# Nanobody design against a DUF2187 domain protein

The binder covers a patch of strands and adjoining loops on the DUF2187 domain-containing protein from *Tetragenococcus halophilus*, where nonpolar side chains lie among polar and charged ones. All structures and outcomes here are computed predictions, not lab measurements.

Target sequence: MIQEKIHVGGLNFDKPKPTVSKKKGIKLGDICRAKSEMFSGWLRCEVVKLYQNAAMVKIIACRNPQDDVVQHELDDVAIVRIRDLTVLKEVS

Starting nanobody (VHH): QVQLQESGGGLVQPGGSLRLSCAASGDFASVTGVGWYRQAPGHQRELVAVKFPGGMTDYTESVKGRFTISRDNARKMVYLQMNSLKPEDTAVYYCNADRVLRDGDYFRVYEYWGQGTQVTVSS

In silico complex, binder last:
Amino acid sequence: MIQEKIHVGGLNFDKPKPTVSKKKGIKLGDICRAKSEMFSGWLRCEVVKLYQNAAMVKIIACRNPQDDVVQHELDDVAIVRIRDLTVLKEVS
Amino acid sequence: QVQLQESGGGLVQPGGSLRLSCAASGDFASVTGVGWYRQAPGHQRELVAVKFPGGMTDYTESVKGRFTISRDNARKMVYLQMNSLKPEDTAVYYCNADRVLRDGDYFRVYEYWGQGTQVTVSS
């Protein structure tokens, strides 16, 4: 299991619950195509955290090879707008 | 590790303003996002505001135009300026930071939280 751990600072907290984005039905773990101004081409990514209108994604691959350097510099993490995500249906 | 401590909560009249502060210690430069969440009695914790590297911000709709998140990297501080406060804003406010670590083939997201500071908007 890839862990999603929290560090609790002194008191017991309820974790924020994951929510499905109402804008596109996007949920944690979805594999998506994303665009972002930090990259020249599209990204294939996994949604790892949802905010109100933004998402944190793990970059799986960059369509444009020149973006591989940016992906590496960001340690495979990007912040993208939820509106710029498209859920990828698994296709053989 | 990152430790977070909030301050600046209190009692304020409707229409008033309050500024929350969050002092960070530890490896603050490595966090990906910093933000504020709040929890009212009988409700789940909800996002209020988050600020990302590069300046992108995200707010819940009920606070847009009234609340402003800011970050001072030199002082390791995160702020929430709250204007035009309403009774509905009454809650415990929590500072939050996200840190991403890559550990070999694993990708891990850590969430850090402060203890909370009470904000009460009442006559």

Numbering runs sequentially along each chain, with no antibody scheme. Every edit is made to the binder and compared with the baseline, the best design so far.

## 1. F52I

Here's the takeaway for F52I: predicted binding deteriorates sharply. The binder's F52, in CDR2, rests against target Y51, A54 and I79. With isoleucine, no reliable bound structure emerges, which suggests that a branched aliphatic group cannot stand in for the flat ring. The starting design remains the baseline.

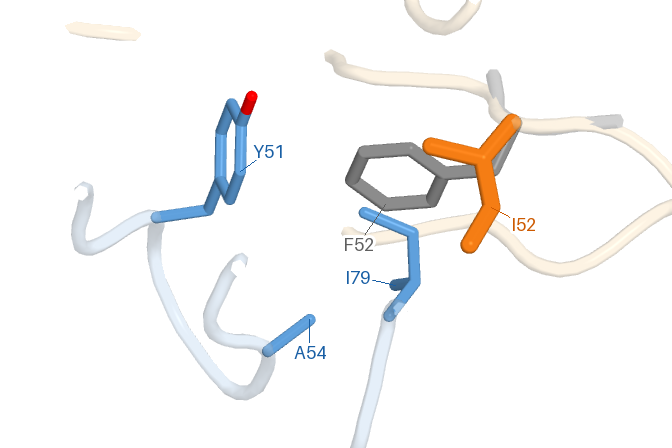
F52I overlaid on the baseline pose near target Y51, A54 and I79, with the old side chain gray, the new one orange and target residues blue. Throughout, dashed lines are the polar contacts of just the one model drawn; the text goes by what most predictions agree on, which may be fewer bonds.

## 2. F52T, D58M, F107D

With F52T, D58M and F107D in place, the binder is predicted to fall far short of the baseline and cannot be placed with confidence. Besides removing the F52 ring, the edits take away CDR2 D58, which hydrogen-bonds to the backbone of target Q52, N53 and A54. They also put a charge where CDR3 F107 meets target V48, K58 and V77. Any of these could be responsible, and none is kept.

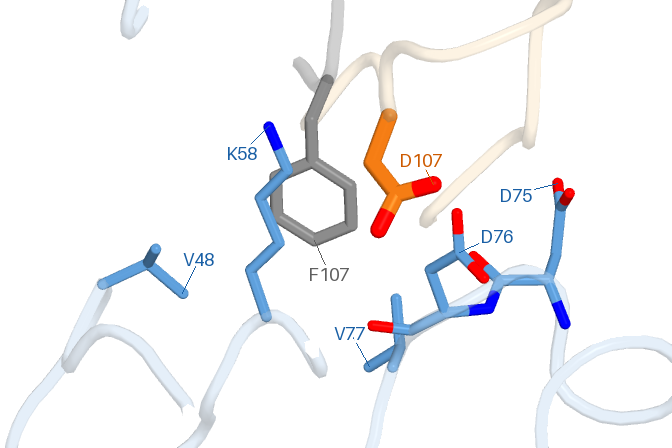
F107D overlaid on the baseline pose, with target V48, K58, D75, D76 and V77.

## 3. F52Y, Y106V, R108W

The F52Y, Y106V, R108W variant loses much of its predicted affinity and is set aside. Its binding geometry is uncertain. Tyrosine adds a hydroxyl that may not fit around target Y51, A54 and I79. However, CDR3 also gives up Y106, which touches target I2, and gains bulk at 108, which has no stable contact in the baseline, so the cause is unresolved.

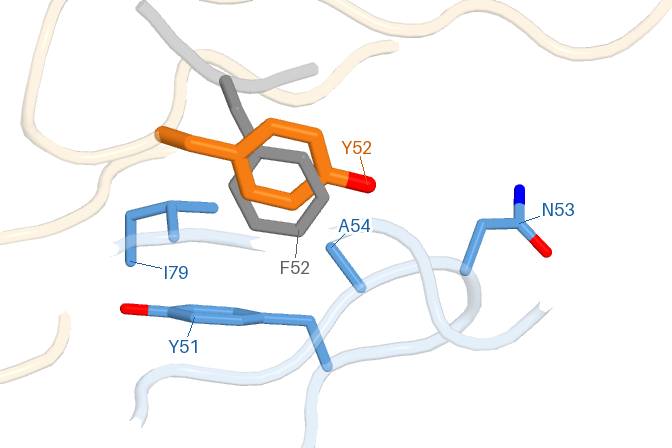
F52Y with target Y51, N53, A54 and I79.

## 4. D58E, E111P

Grafting D58E and E111P onto the baseline greatly loosens its modelled grip, leaving no dependable pose. Glutamate keeps the charge of binder D58 but may reach too far for the target's Q52–A54 backbone. Proline removes the salt bridge from CDR3 E111 to target K49 and constrains the loop. Both edits are dropped.

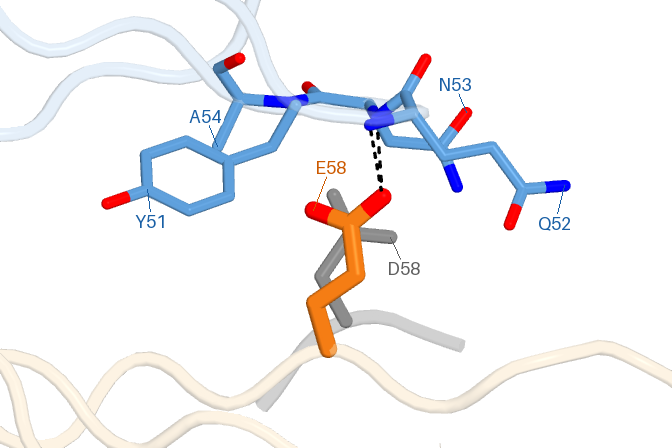
D58E with target Y51, Q52, N53 and A54.

## 5. D58G, Y59K, N96Y

The D58G, Y59K, N96Y variant is expected to bind far less avidly than the baseline, which stays. No trustworthy complex is obtained. Binder Y59 only grazes target Q52 and N53, as binder N96 does target K49. The lost D58 hydrogen bonds are therefore a natural suspect, though the other edits may contribute.

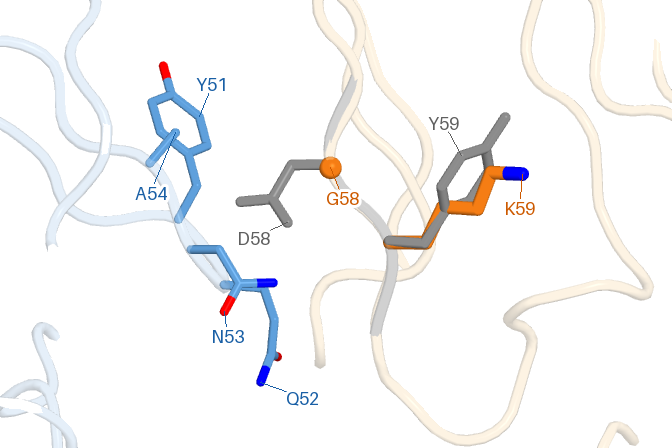
D58G and Y59K overlaid on the baseline pose, with target Y51, Q52, N53 and A54.

## 6. Y110V

Y110V within CDR3 favors predicted binding and is carried into a new baseline. The tyrosine has no lasting target contact, while valine just brushes target E4 and the binder settles in a different position. So light a contact does not explain the gain, which may be an indirect effect on the loop.

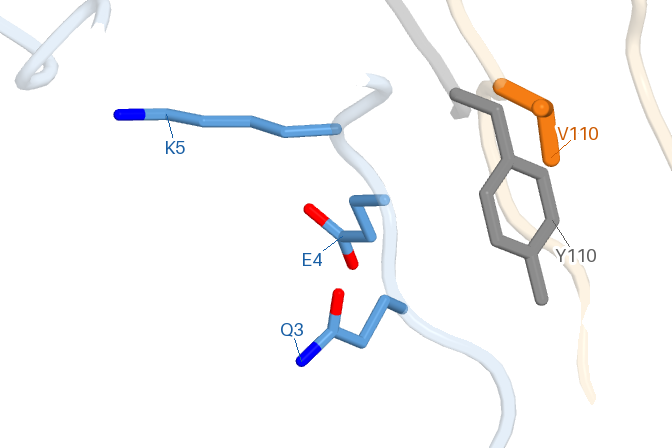
Y110V with target Q3, E4 and K5.

## 7. R102H, F107W

Here's the takeaway for R102H with F107W: predicted binding improves, and both CDR3 edits join the baseline. Tryptophan keeps the phenylalanine's contacts with target V48, K58 and V77, reaches D76, and hydrogen-bonds to the backbone of D75, which a phenyl ring cannot do. Histidine still lies against target D75 and D76 but gives up arginine's salt bridges to them. Meanwhile, binder D98 gains contact with target M56 and loses its hydrogen bond to Y51. The larger ring is a plausible source of the gain, but neither edit is tested alone.

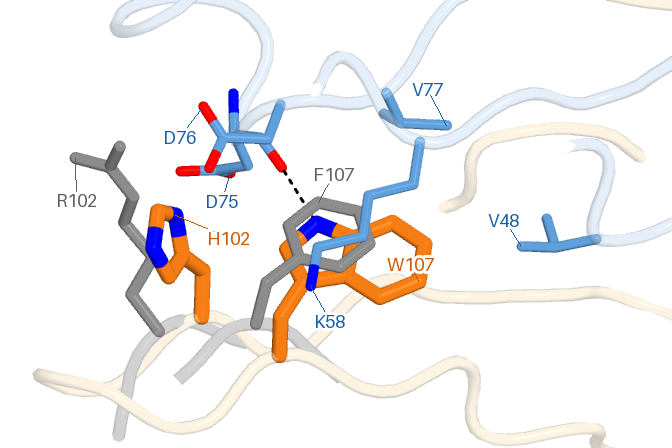
F107W and R102H with target V48, K58, D75, D76 and V77.

## 8. H102K, E111R

With H102K and E111R in place, the binder badly underperforms the baseline in the prediction, and its placement is unreliable. Lysine might seem suited to target D75 and D76, but it lacks histidine's compact ring. Binder E111 now only skims target H7, V8 and K49, and arginine there could be repelled by K49. The effects cannot be separated, and neither edit is kept.

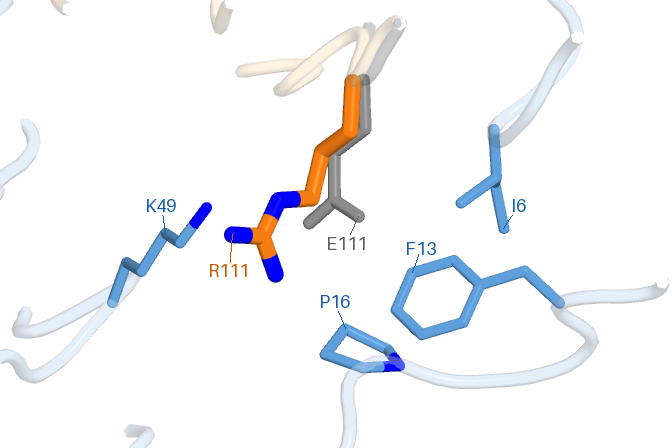
E111R overlaid on the baseline pose, with target I6, F13, P16 and K49.

## 9. D98R, R108N, Y112R

The D98R, R108N, Y112R variant suffers a large drop in predicted affinity and is discarded, with no credible bound arrangement. CDR3 D98 forms a salt bridge with target K49, so reversing its charge probably turns attraction into repulsion. The other edits may add to the loss: binder R108 now touches target Q3 and E4, although Y112 has no consistent partner.

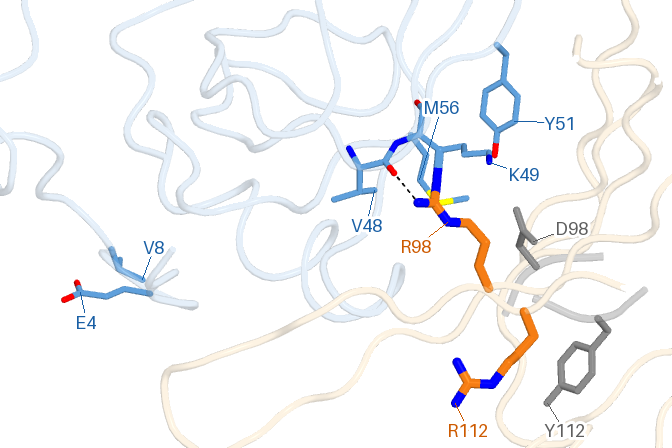
D98R and Y112R with target E4, V8, V48, K49, Y51 and M56.

## 10. H102S

Grafting H102S onto the baseline loosens its predicted grip, so histidine stays. Where the ring lies against target D75 and D76, serine only grazes K58 and D76, and the binder moves. Its W107 trades the hydrogen bond to the target D75 backbone for one to E46. Binder T32 loses target I79, and binder D98 leaves target M56 while regaining its bond to Y51. The histidine thus appears to help hold its neighbors in position.

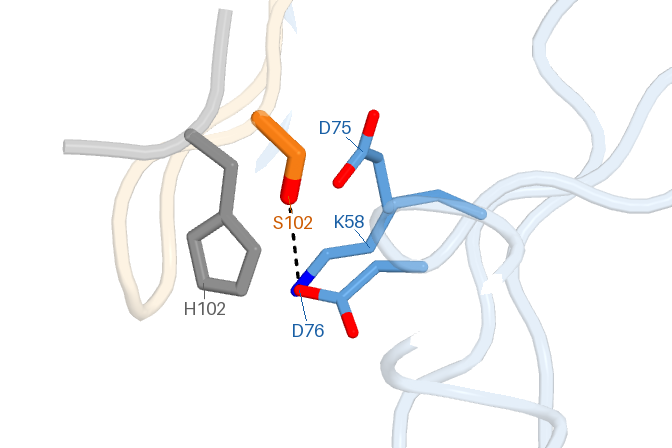
H102S with target K58, D75 and D76.

## 11. V31L, T32I, D103T

The V31L, T32I, D103T variant is predicted to bind more avidly than the baseline, and replaces it. In CDR1, isoleucine meets the same target residues as threonine, M56, V77 and I79, and its all-hydrocarbon side chain should suit that nonpolar patch better. Binder positions 31 and 103 make no persistent contact before or after, while binder N96 gains a hydrogen bond to target K49. T32I offers the simplest explanation, but it is not isolated.

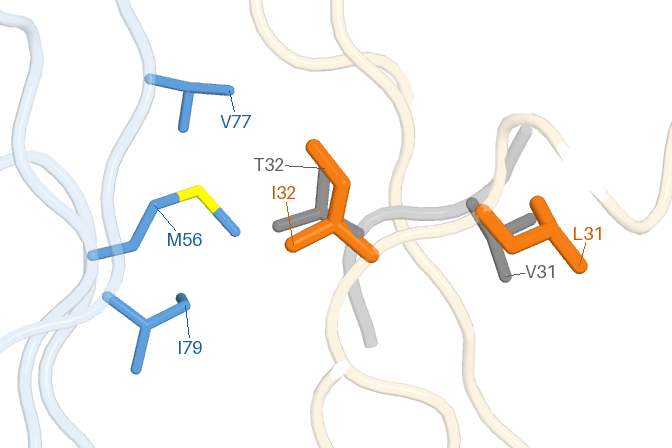
T32I and V31L with target M56, V77 and I79.

## 12. D58P, Y59R, D98T

D58P, Y59R and D98T within the binding loops strongly disfavor predicted binding, and the baseline stands. The complex cannot be modelled with confidence. Proline cannot reproduce the D58 hydrogen bonds to the target's Q52–A54 backbone, and threonine cannot form the D98 salt bridge to target K49. Two polar anchors thus go at once, along with the lightly engaged binder Y59.

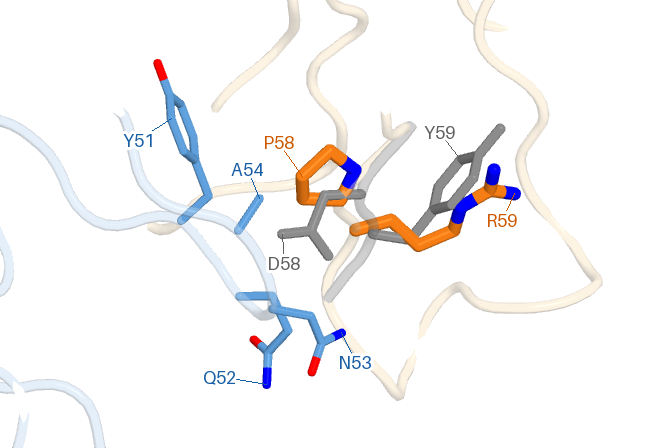
D58P and Y59R overlaid on the baseline pose, with target Y51, Q52, N53 and A54.

## 13. D58N, Y59R

Here's the takeaway for D58N with Y59R: computed binding deteriorates severely, with no convincing pose, and both edits are left behind. Asparagine preserves aspartate's size but removes its charge, while arginine adds a positive charge next door. Either could disturb the fit against target Q52 and N53.

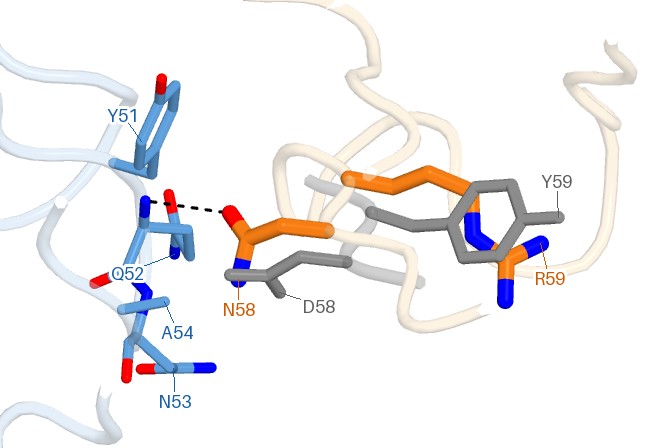
D58N and Y59R with target Y51, Q52, N53 and A54.

## 14. D105Y

With D105Y in place, the binder roughly matches the baseline in predicted binding. Its orientation changes, but neither side chain at this CDR3 position has a regular target contact, which may be why such different chemistry is tolerated. The baseline keeps D105.

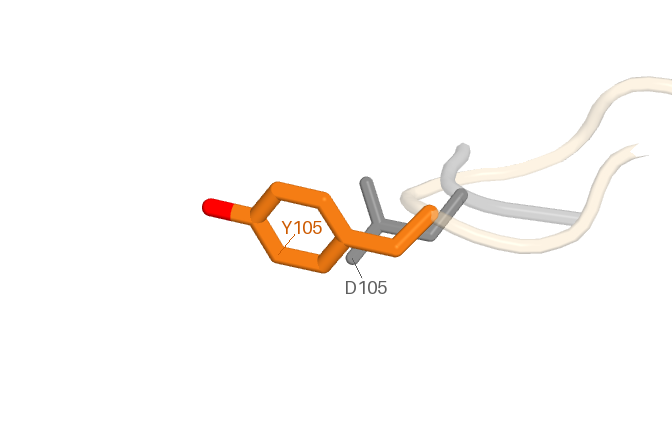
D105Y, with no target residue near enough to be drawn.

## 15. F52W

The F52W variant loses a great deal of predicted affinity and is not adopted. Tryptophan still meets target Y51, A54 and I79, but the binder is displaced. Its L47 and V50 lose target Y51, and its I32 loses target V77. New contacts from binder P53, M56 and V100, to target I79, R81 and M56 respectively, do not appear to compensate. Since isoleucine also fares poorly, the site seems to need phenylalanine's particular size and shape.

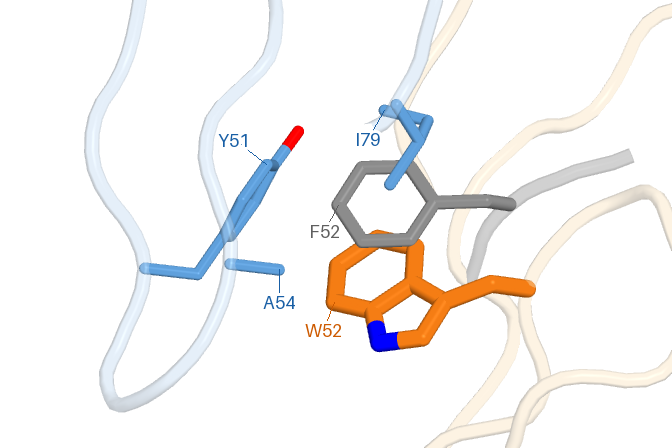
F52W with target Y51, A54 and I79.

## 16. D58N

Grafting D58N alone onto the baseline greatly weakens its predicted grip, so aspartate stays. Asparagine retains the hydrogen bonds to the backbone of target Q52, N53 and A54, but loses the additional bond to N53, and the binder sits differently. This suggests that the charged carboxylate itself matters, with both oxygens able to accept hydrogen bonds. It also shows that Y59R is not needed for a loss as large as that in design 13.

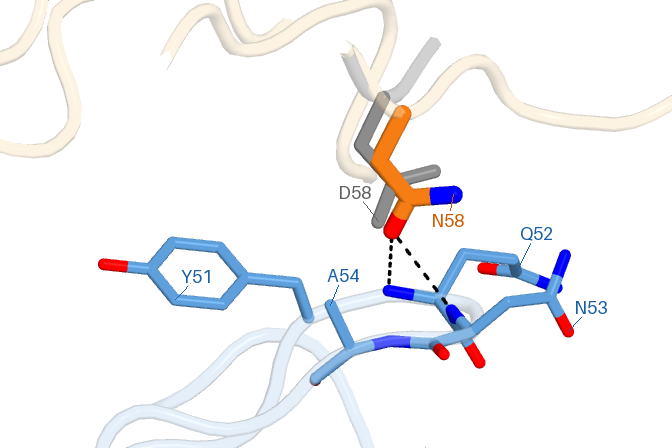
D58N with target Y51, Q52, N53 and A54.

## The resulting nanobody

Design 11 is the best overall, carrying V31L, T32I, R102H, D103T, F107W and Y110V. It is predicted to bind far better than the start, through a confidently modelled interface.

Final sequence: QVQLQESGGGLVQPGGSLRLSCAASGDFASLIGVGWYRQAPGHQRELVAVKFPGGMTDYTESVKGRFTISRDNARKMVYLQMNSLKPEDTAVYYCNADRVLHTGDYWRVVEYWGQGTQVTVSS

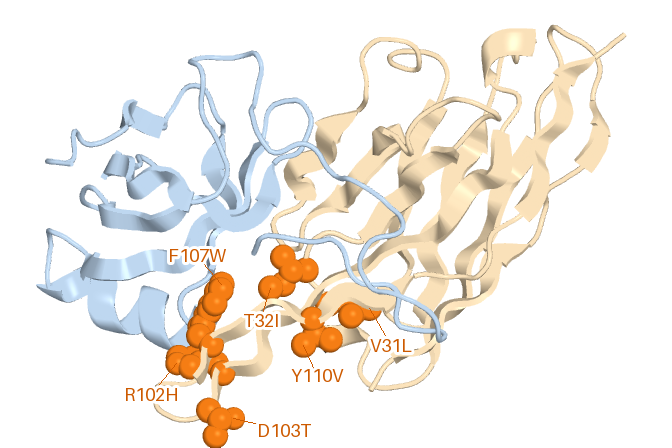
The whole final complex, with the target pale blue, the binder pale orange and side chains that differ from the start as orange spheres.

## What this target wants

In CDR2, the predictions favor phenylalanine at 52 against target Y51, A54 and I79, with binder L47 and V50 also contacting target Y51. They favor aspartate at 58, facing the target's Q52–A54 backbone. Every design that changes 52 or 58 fares far worse, including single edits as mild as F52W and D58N.

Across the nonpolar patch of target V48, M56, V77 and I79, the favored design places I32, V100, V109 and W107. The tryptophan also bonds to the target D75 backbone, supported by histidine at binder 102, where serine does worse. Valine is preferred to tyrosine at binder 110, for reasons that remain unclear.

Target K49 pairs with binder D98 and N96. The predictions argue against removing that acid or bringing positive charge close to K49, though the evidence comes only from combined edits. Binder E111 ends up near the like-charged target E4, but neither design that replaces it, with proline or arginine alongside another edit, offers a remedy.